Interviewer: The surface this nanobody covers lies on a translation elongation factor EFTs/EF1B dimerisation domain-containing protein from a marine sediment metagenome.

The target is: MITVANTKEFNEFTKDIAMQITASNPKFISREDVPTGIIEKEKEIFYAQVEKSGKPAPIIEKIVEGKLEKYFQTNCLKEQLFIKDNSKNINQLLLELITKLGENIVIKRFARFQLGEEI

The starting nanobody is: QVQLQESGGGSVQAGGSLKLSCAASGRTFRIYSIGWFRQAPGQDREFVATISFFGSTDYADSVKGRFTISRDNAKNTGYLQMNSLKPEDTAVYYCAATLFSGRRSPSDYQYWGQGTQVTVSS

Modelled complex:
Amino acid sequence: MITVANTKEFNEFTKDIAMQITASNPKFISREDVPTGIIEKEKEIFYAQVEKSGKPAPIIEKIVEGKLEKYFQTNCLKEQLFIKDNSKNINQLLLELITKLGENIVIKRFARFQLGEEI
Amino acid sequence: QVQLQESGGGSVQAGGSLKLSCAASGRTFRIYSIGWFRQAPGQDREFVATISFFGSTDYADSVKGRFTISRDNAKNTGYLQMNSLKPEDTAVYYCAATLFSGRRSPSDYQYWGQGTQVTVSS
Repeated sequence: MITVANTKEFNEFTKDIAMQITASNPKFISREDVPTGIIEKEKEIFYAQVEKSGKPAPIIEKIVEGKLEKYFQTNCLKEQLFIKDNSKNINQLLLELITKLGENIVIKRFARFQLGEEI
Repeated sequence: QVQLQESGGGSVQAGGSLKLSCAASGRTFRIYSIGWFRQAPGQDREFVATISFFGSTDYADSVKGRFTISRDNAKNTGYLQMNSLKPEDTAVYYCAATLFSGRRSPSDYQYWGQGTQVTVSS
């Protein structure tokens, strides 16, 4: 089964993604890719930063969860604000492309972007 | 990694009370949310209650007003106070831990205890 894609729009997307990765240095594609151990370490750091603030426990939770949300938005490609249009994130850009082309498009894992090991 | 052990189960007559404990060891307990789930014979695990690392709580509709979840981070222990128990509360109760708040699905929880039996007779 062959699905026709708009090569101009797909090629522009791939260039935009390459530029995004270079400029914003994400460590993961999505938050589901972040190992539990990394989330645990980051959350412990965020907790330690605010635990002596004297704030009520619900306020501390909101702060810690906000910091963790920021961690995902900074380090997960799909959640990063698109550098060419900060009104949307990369996942929204991807969904727009999928809708426009009528194809299911998936961003590959980062391990495939390391130069010097394989192409 | 967090290791969890439940205690406090047993048999009680309908209308009675039990308090379950979930003792944690290993990594820092204070950053984990604790959930309680239960499983009756032939059924899937059912969400009962959850408490976040900062104390925000959520309950299944079937236990609201009767069960109270709490935690003591100094003792690395979570608790489930079960009042006004009914025969339909009979199940194995499991303690579970996750790094996220407000999670009701068993698949959202990374660490699990072995379970403690609660039996409520009419």

What is that surface like?

Designer: It is helical and rich in glutamate. The target's Glu40, Glu44, Glu61 and Glu65 share it with Lys43 and the less polar Ile39, Tyr47, Ala57 and Val64. Numbering is sequential along each chain, with no antibody scheme. Every structure and binding effect here is computed by a prediction model, and none is measured.

Interviewer: The first trial is G102L, at a CDR3 glycine with no stable contact to the target. What happens?

Designer: The substitution is predicted to be neutral. Leucine finds no lasting partner either, so its added bulk probably goes unused. The starting design remains the current lead.

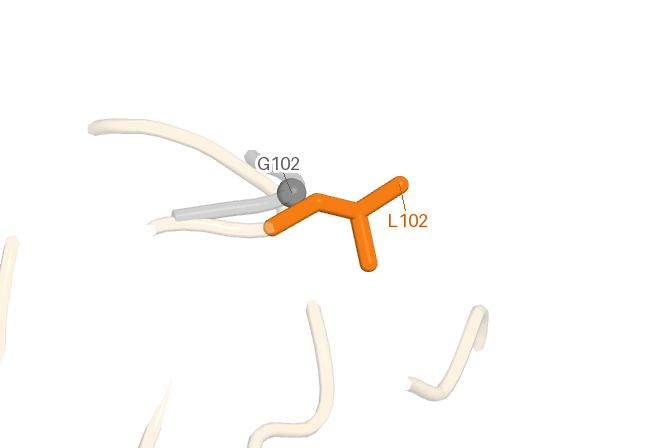
G102L, with no target residue near enough to draw; close-ups show the old side chain in gray, the new in orange and target residues in blue. Here and below, any dashes link polar atoms that lie close in one sampled model; the text follows the consensus of the predictions, so the two can differ.

Interviewer: What about L99E? In CDR3, Leu99 rests against the target's Ile39 and Glu40, and its backbone hydrogen-bonds to Lys43.

Designer: Predicted affinity falls. The nanobody adopts a different pose, with Glu99 forming a salt bridge to the target's Arg31 and lying near its like-charged Glu69. A carboxylate probably suits neither the nonpolar Ile39 nor the acidic Glu40 at the original site. Leucine stays.

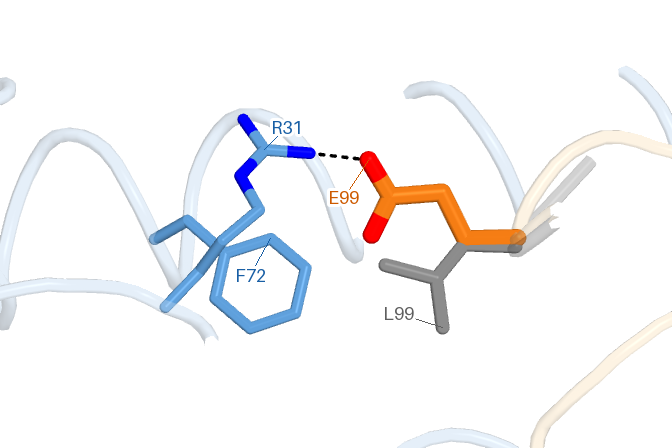
L99E with target Arg31 and Phe72, the old binder laid onto the new pose.

Interviewer: In CDR2, Phe54 touches the target's Ala57 and Glu61. How does F54R fare?

Designer: It is far less likely to bind, by the model, and is dropped. The nanobody can no longer be placed reliably, so there are no new contacts to trust. Arginine might look like a partner for Glu61, but this spot may need nonpolar packing more than a complementary charge.

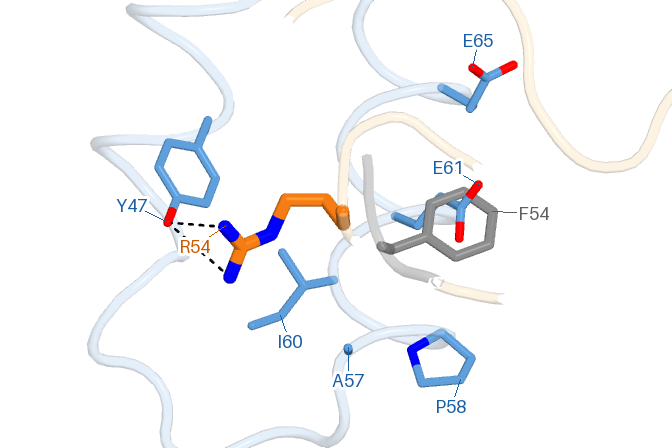
F54R among target Tyr47, Ala57, Pro58, Ile60, Glu61 and Glu65.

Interviewer: I31Y changes a CDR1 residue nestled among the target's Glu40, Lys43, Glu44 and Tyr47, with a backbone hydrogen bond to Lys43. What is the result?

Designer: It is predicted to be deleterious. Tyrosine keeps those contacts except the one with Glu40, but its neighbors shift. The binder's Phe54 gains target Tyr47, for example, while its Thr28 loses Glu44 and its Phe53 loses Glu61. The larger ring probably disturbs the fit of the loops, and isoleucine is retained.

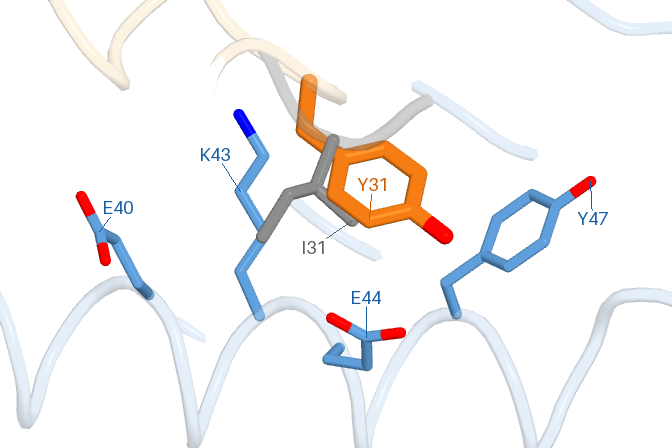
I31Y beside target Glu40, Lys43, Glu44 and Tyr47.

Interviewer: Next door, the binder's Arg30 forms salt bridges with the target's Glu44 and Glu51 and leans on Tyr47. What does R30H do?

Designer: Predicted affinity rises, and this becomes the current lead. Histidine keeps the Tyr47 contact without the salt bridges. Around the target's Glu40, the binder's Arg27 also gives up a salt bridge, while Thr28 and the backbone of Gln1 gain hydrogen bonds. The compact ring may let CDR1 settle in a way that outweighs the lost charge pairs.

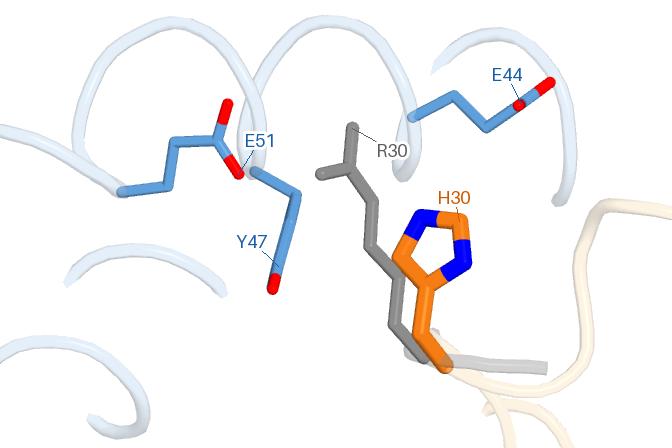
R30H with target Glu44, Tyr47 and Glu51.

Interviewer: With His30 carried forward, consider S52N. Ser52 in CDR2 hydrogen-bonds to the target's Glu61.

Designer: Predicted affinity falls sharply, so serine stays. Asparagine still hydrogen-bonds to Glu61, and the contacts don't explain the loss. Possibly only a short side chain makes that bond at a comfortable distance.

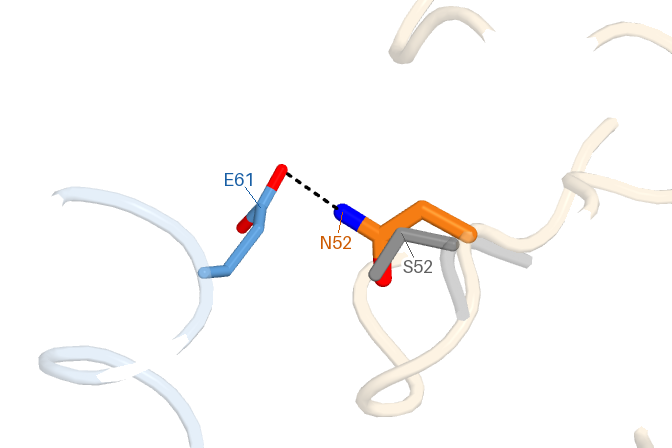
S52N next to target Glu61.

Interviewer: The binder's Ser56 only grazes that same glutamate. What about S56D?

Designer: By the model, it is less likely to bind than the current lead. Aspartate makes no persistent contact. A likely cause is the extra negative charge near an acidic surface, since repulsion does not require side chains to touch.

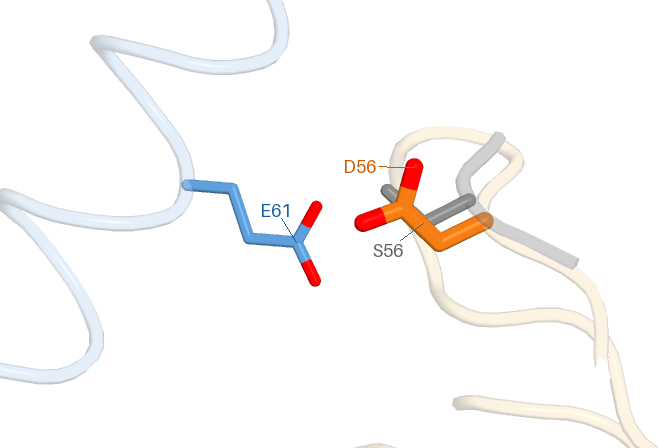
S56D near target Glu61.

Interviewer: T98N alters a CDR3 threonine that has no regular partner on the target. What is predicted?

Designer: A deleterious effect, so threonine is kept. Asparagine has no regular partner either, but the binder's Leu99 loses its packing against target Lys43, while Phe100 picks up target Leu68. Position 98 may act indirectly, by shaping the loop that presents those residues.

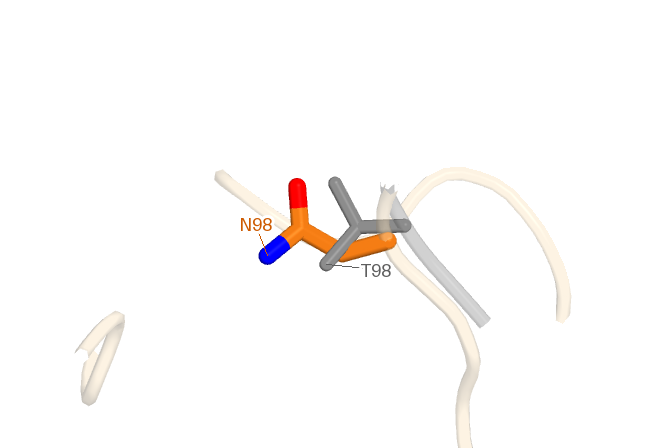
T98N, with no target residue close enough to be drawn.

Interviewer: Phe53 in CDR2 lies against the target's Lys43, Tyr47, Glu61 and Val64. How does F53V compare?

Designer: It is predicted to be strongly deleterious. Valine merely brushes Tyr47 and Glu61. Farther away, the binder's His30 loses Tyr47, and its Gln1 and Thr28 lose their hydrogen bonds to target Glu40. The ring, which stays, seems to anchor the interface by filling a space that valine cannot span.

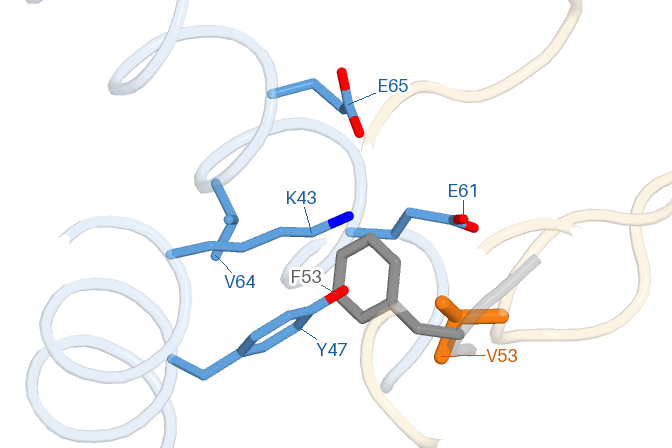
F53V amid target Lys43, Tyr47, Glu61, Val64 and Glu65.

Interviewer: Back at the binder's Ser56, with its faint touch on target Glu61, what does S56L give?

Designer: Predicted affinity is about unchanged, and the current lead stands. Leucine packs against the target's Pro58 and Glu61, and the backbone of binder Phe54 gains a hydrogen bond to Glu61. However, binder Ser101 loses its bond to target Glu65, so gains and losses may cancel.

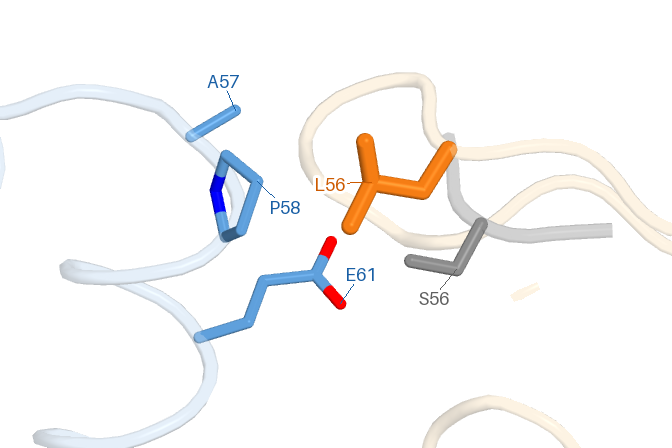
S56L with target Ala57, Pro58 and Glu61.

Interviewer: In the current lead, Phe100 of CDR3 contacts the target's Ile39 and Phe72. What happens with F100V?

Designer: The model makes it much less likely to bind. Valine loses that packing and just skims the target's Lys43. It is probably too short to reach the hydrophobic patch, and phenylalanine remains.

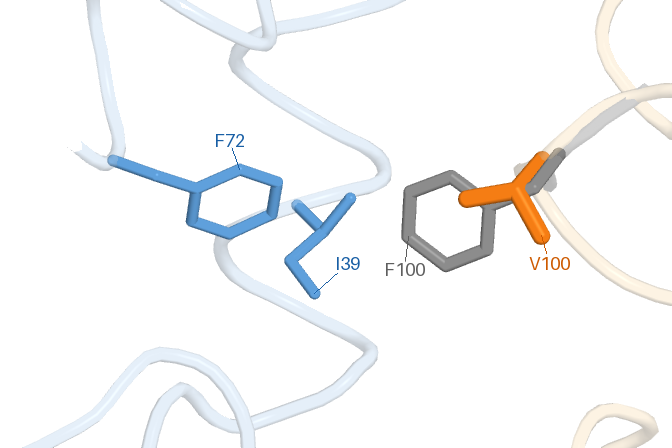
F100V with target Ile39 and Phe72.

Interviewer: And T28E? Thr28 in CDR1 hydrogen-bonds to the target's Glu40 and sits against Glu40 and Glu44.

Designer: Predicted affinity falls steeply. The new glutamate puts its charge close to Glu40, probably turning a favorable polar contact into repulsion. The binder's His30 gains a hydrogen bond to Glu44, which apparently cannot compensate. Threonine stays.

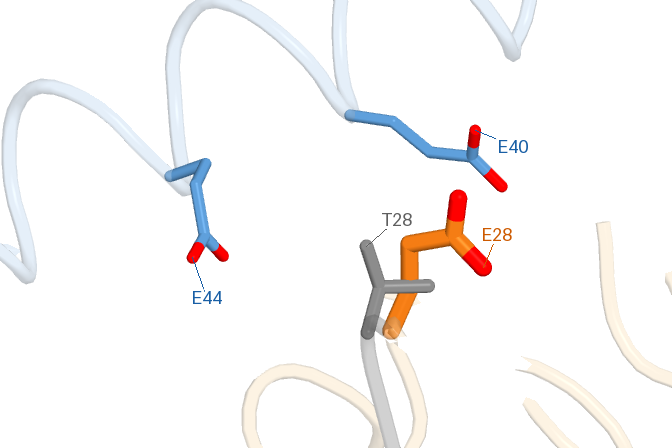
T28E beside target Glu40 and Glu44.

Interviewer: The binder's Leu99 now packs against target Ile39, Glu40 and Lys43, with its backbone bonded to Lys43. What does L99I do?

Designer: It is predicted to be highly deleterious and is discarded. Isoleucine keeps the backbone bond and the Ile39 and Glu40 contacts, but stops packing against Lys43. The binder's Thr28 loses Glu40 and its Ile31 loses target Tyr47, although its Tyr111 gains a hydrogen bond to Glu40. Branching closer to the backbone may change how the loops seat, even with size and hydrophobicity preserved.

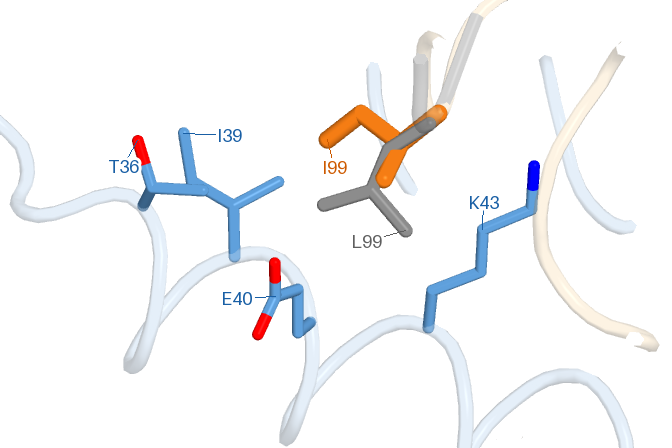
L99I among target Thr36, Ile39, Glu40 and Lys43.

Interviewer: Tyr32 in CDR1 rests on the target's Glu40 and hydrogen-bonds to it. How does Y32R turn out?

Designer: The nanobody is less likely to bind, by the model. In an altered pose, arginine forms salt bridges with the target's Glu40 and Glu44, bonds to the Glu40 backbone and touches Tyr47, but also approaches the positive Lys43. That repulsion and the rearrangement may cost more than the salt bridges return, and tyrosine is kept.

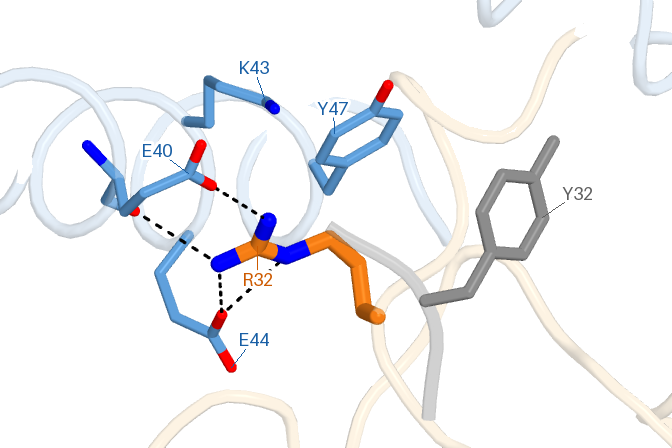
Y32R with target Glu40, Lys43, Glu44 and Tyr47, the old binder laid onto the new pose.

Interviewer: F100L puts leucine in place of the CDR3 ring that meets target Ile39 and Phe72. What follows?

Designer: A large fall in predicted affinity, leaving the current lead unchanged. Leucine holds no stable contact with the target. Together with the valine result, this suggests that hydrophobicity is not enough here, and that the ring's reach or flat face matters.

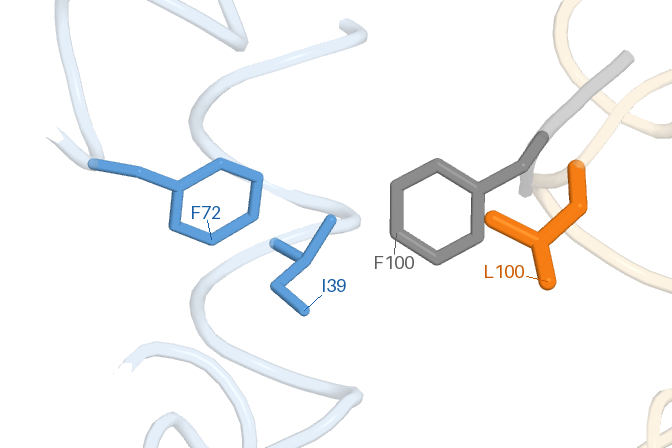
F100L with target Ile39 and Phe72.

Interviewer: What about F54M? In the current lead, the binder's Phe54 touches target Tyr47, Ala57, Ile60 and Glu61.

Designer: It is predicted to be strongly beneficial, and it joins R30H in the current lead. Methionine keeps Ala57, Ile60 and Glu61 and gives up Tyr47, so the contacts alone don't explain the gain. A flexible, nonpolar chain may fit this helix better than a rigid ring. Arginine is flexible too, but its charge presumably counts against it.

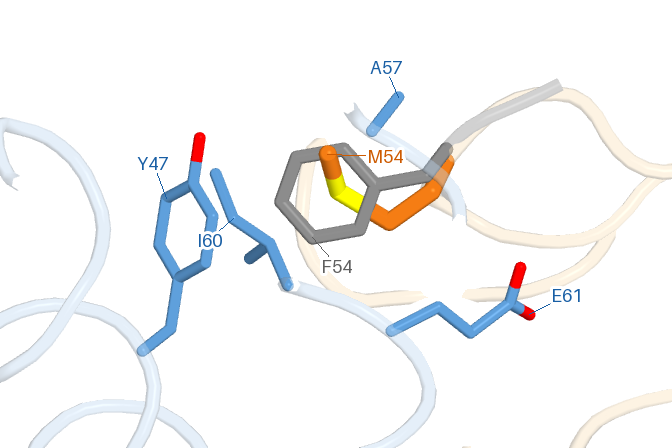
F54M beside target Tyr47, Ala57, Ile60 and Glu61.

Interviewer: On that background, how does L99Y do? The binder's Leu99 still meets target Ile39, Glu40 and Lys43, with the backbone bond to Lys43.

Designer: Predicted affinity falls, so leucine stays. Tyrosine retains Ile39 and the backbone bond, but trades packing on Glu40 and Lys43 for the target's Leu68. The binder's Phe53 and Phe100 gain contact with target Glu65, while its Gln1, Thr28 and Ile31 lose contacts. As with isoleucine, a different shape here seems to loosen CDR1.

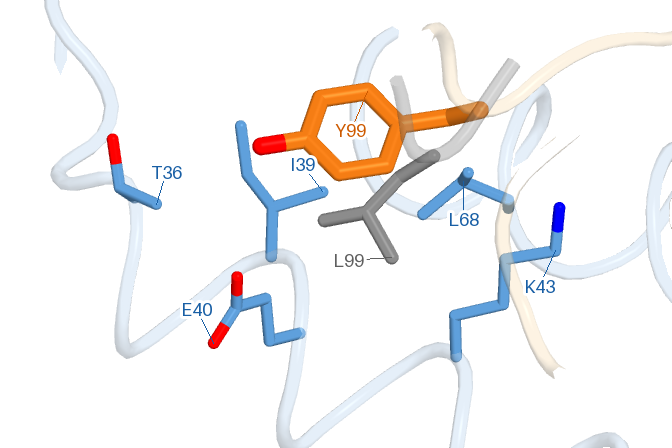
L99Y among target Thr36, Ile39, Glu40, Lys43 and Leu68.

Interviewer: Which design comes out best overall?

Designer: R30H+F54M, which by the model is far more likely to bind than the starting nanobody and has a confidently predicted interface.

Its sequence is: QVQLQESGGGSVQAGGSLKLSCAASGRTFHIYSIGWFRQAPGQDREFVATISFMGSTDYADSVKGRFTISRDNAKNTGYLQMNSLKPEDTAVYYCAATLFSGRRSPSDYQYWGQGTQVTVSS

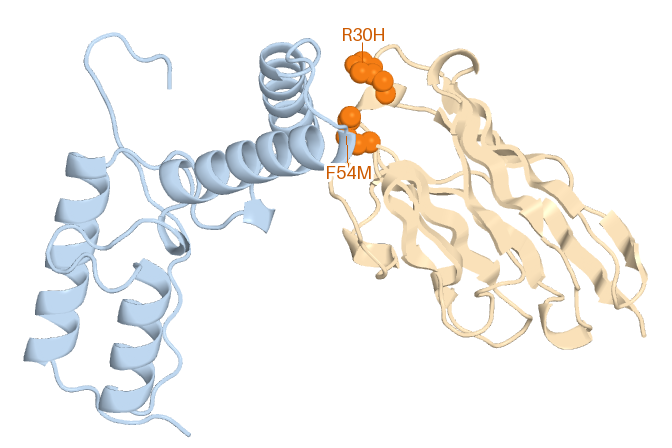
The whole final complex, with the target pale blue, the binder pale orange and the side chains changed by R30H+F54M as orange spheres.

Interviewer: So what does this target want from a binder?

Designer: Despite the acidic surface, the predictions favor well-fitted nonpolar side chains at the core. That means the binder's Phe53 against target Tyr47 and Val64, Phe100 against Ile39 and Phe72, Leu99 and Ile31 around Lys43, and a flexible Met54 on Ala57 and Ile60. Around these, they favor histidine at position 30 on the target's Tyr47, along with uncharged hydrogen-bond donors: the binder's Thr28 and Tyr32 for Glu40, and Ser52 for Glu61. Its Ser101 also bonds to Glu61 and Glu65, though no trial varies it.

They disfavor acidic residues at binder positions 28, 56 and 99, and arginine at 32 or 54, however tempting the nearby glutamates. They also argue against shrinking the rings at 53 and 100, enlarging 31 or 52, and reshaping 98 or 99. Positions 56 and 102 accept leucine, but with no predicted gain.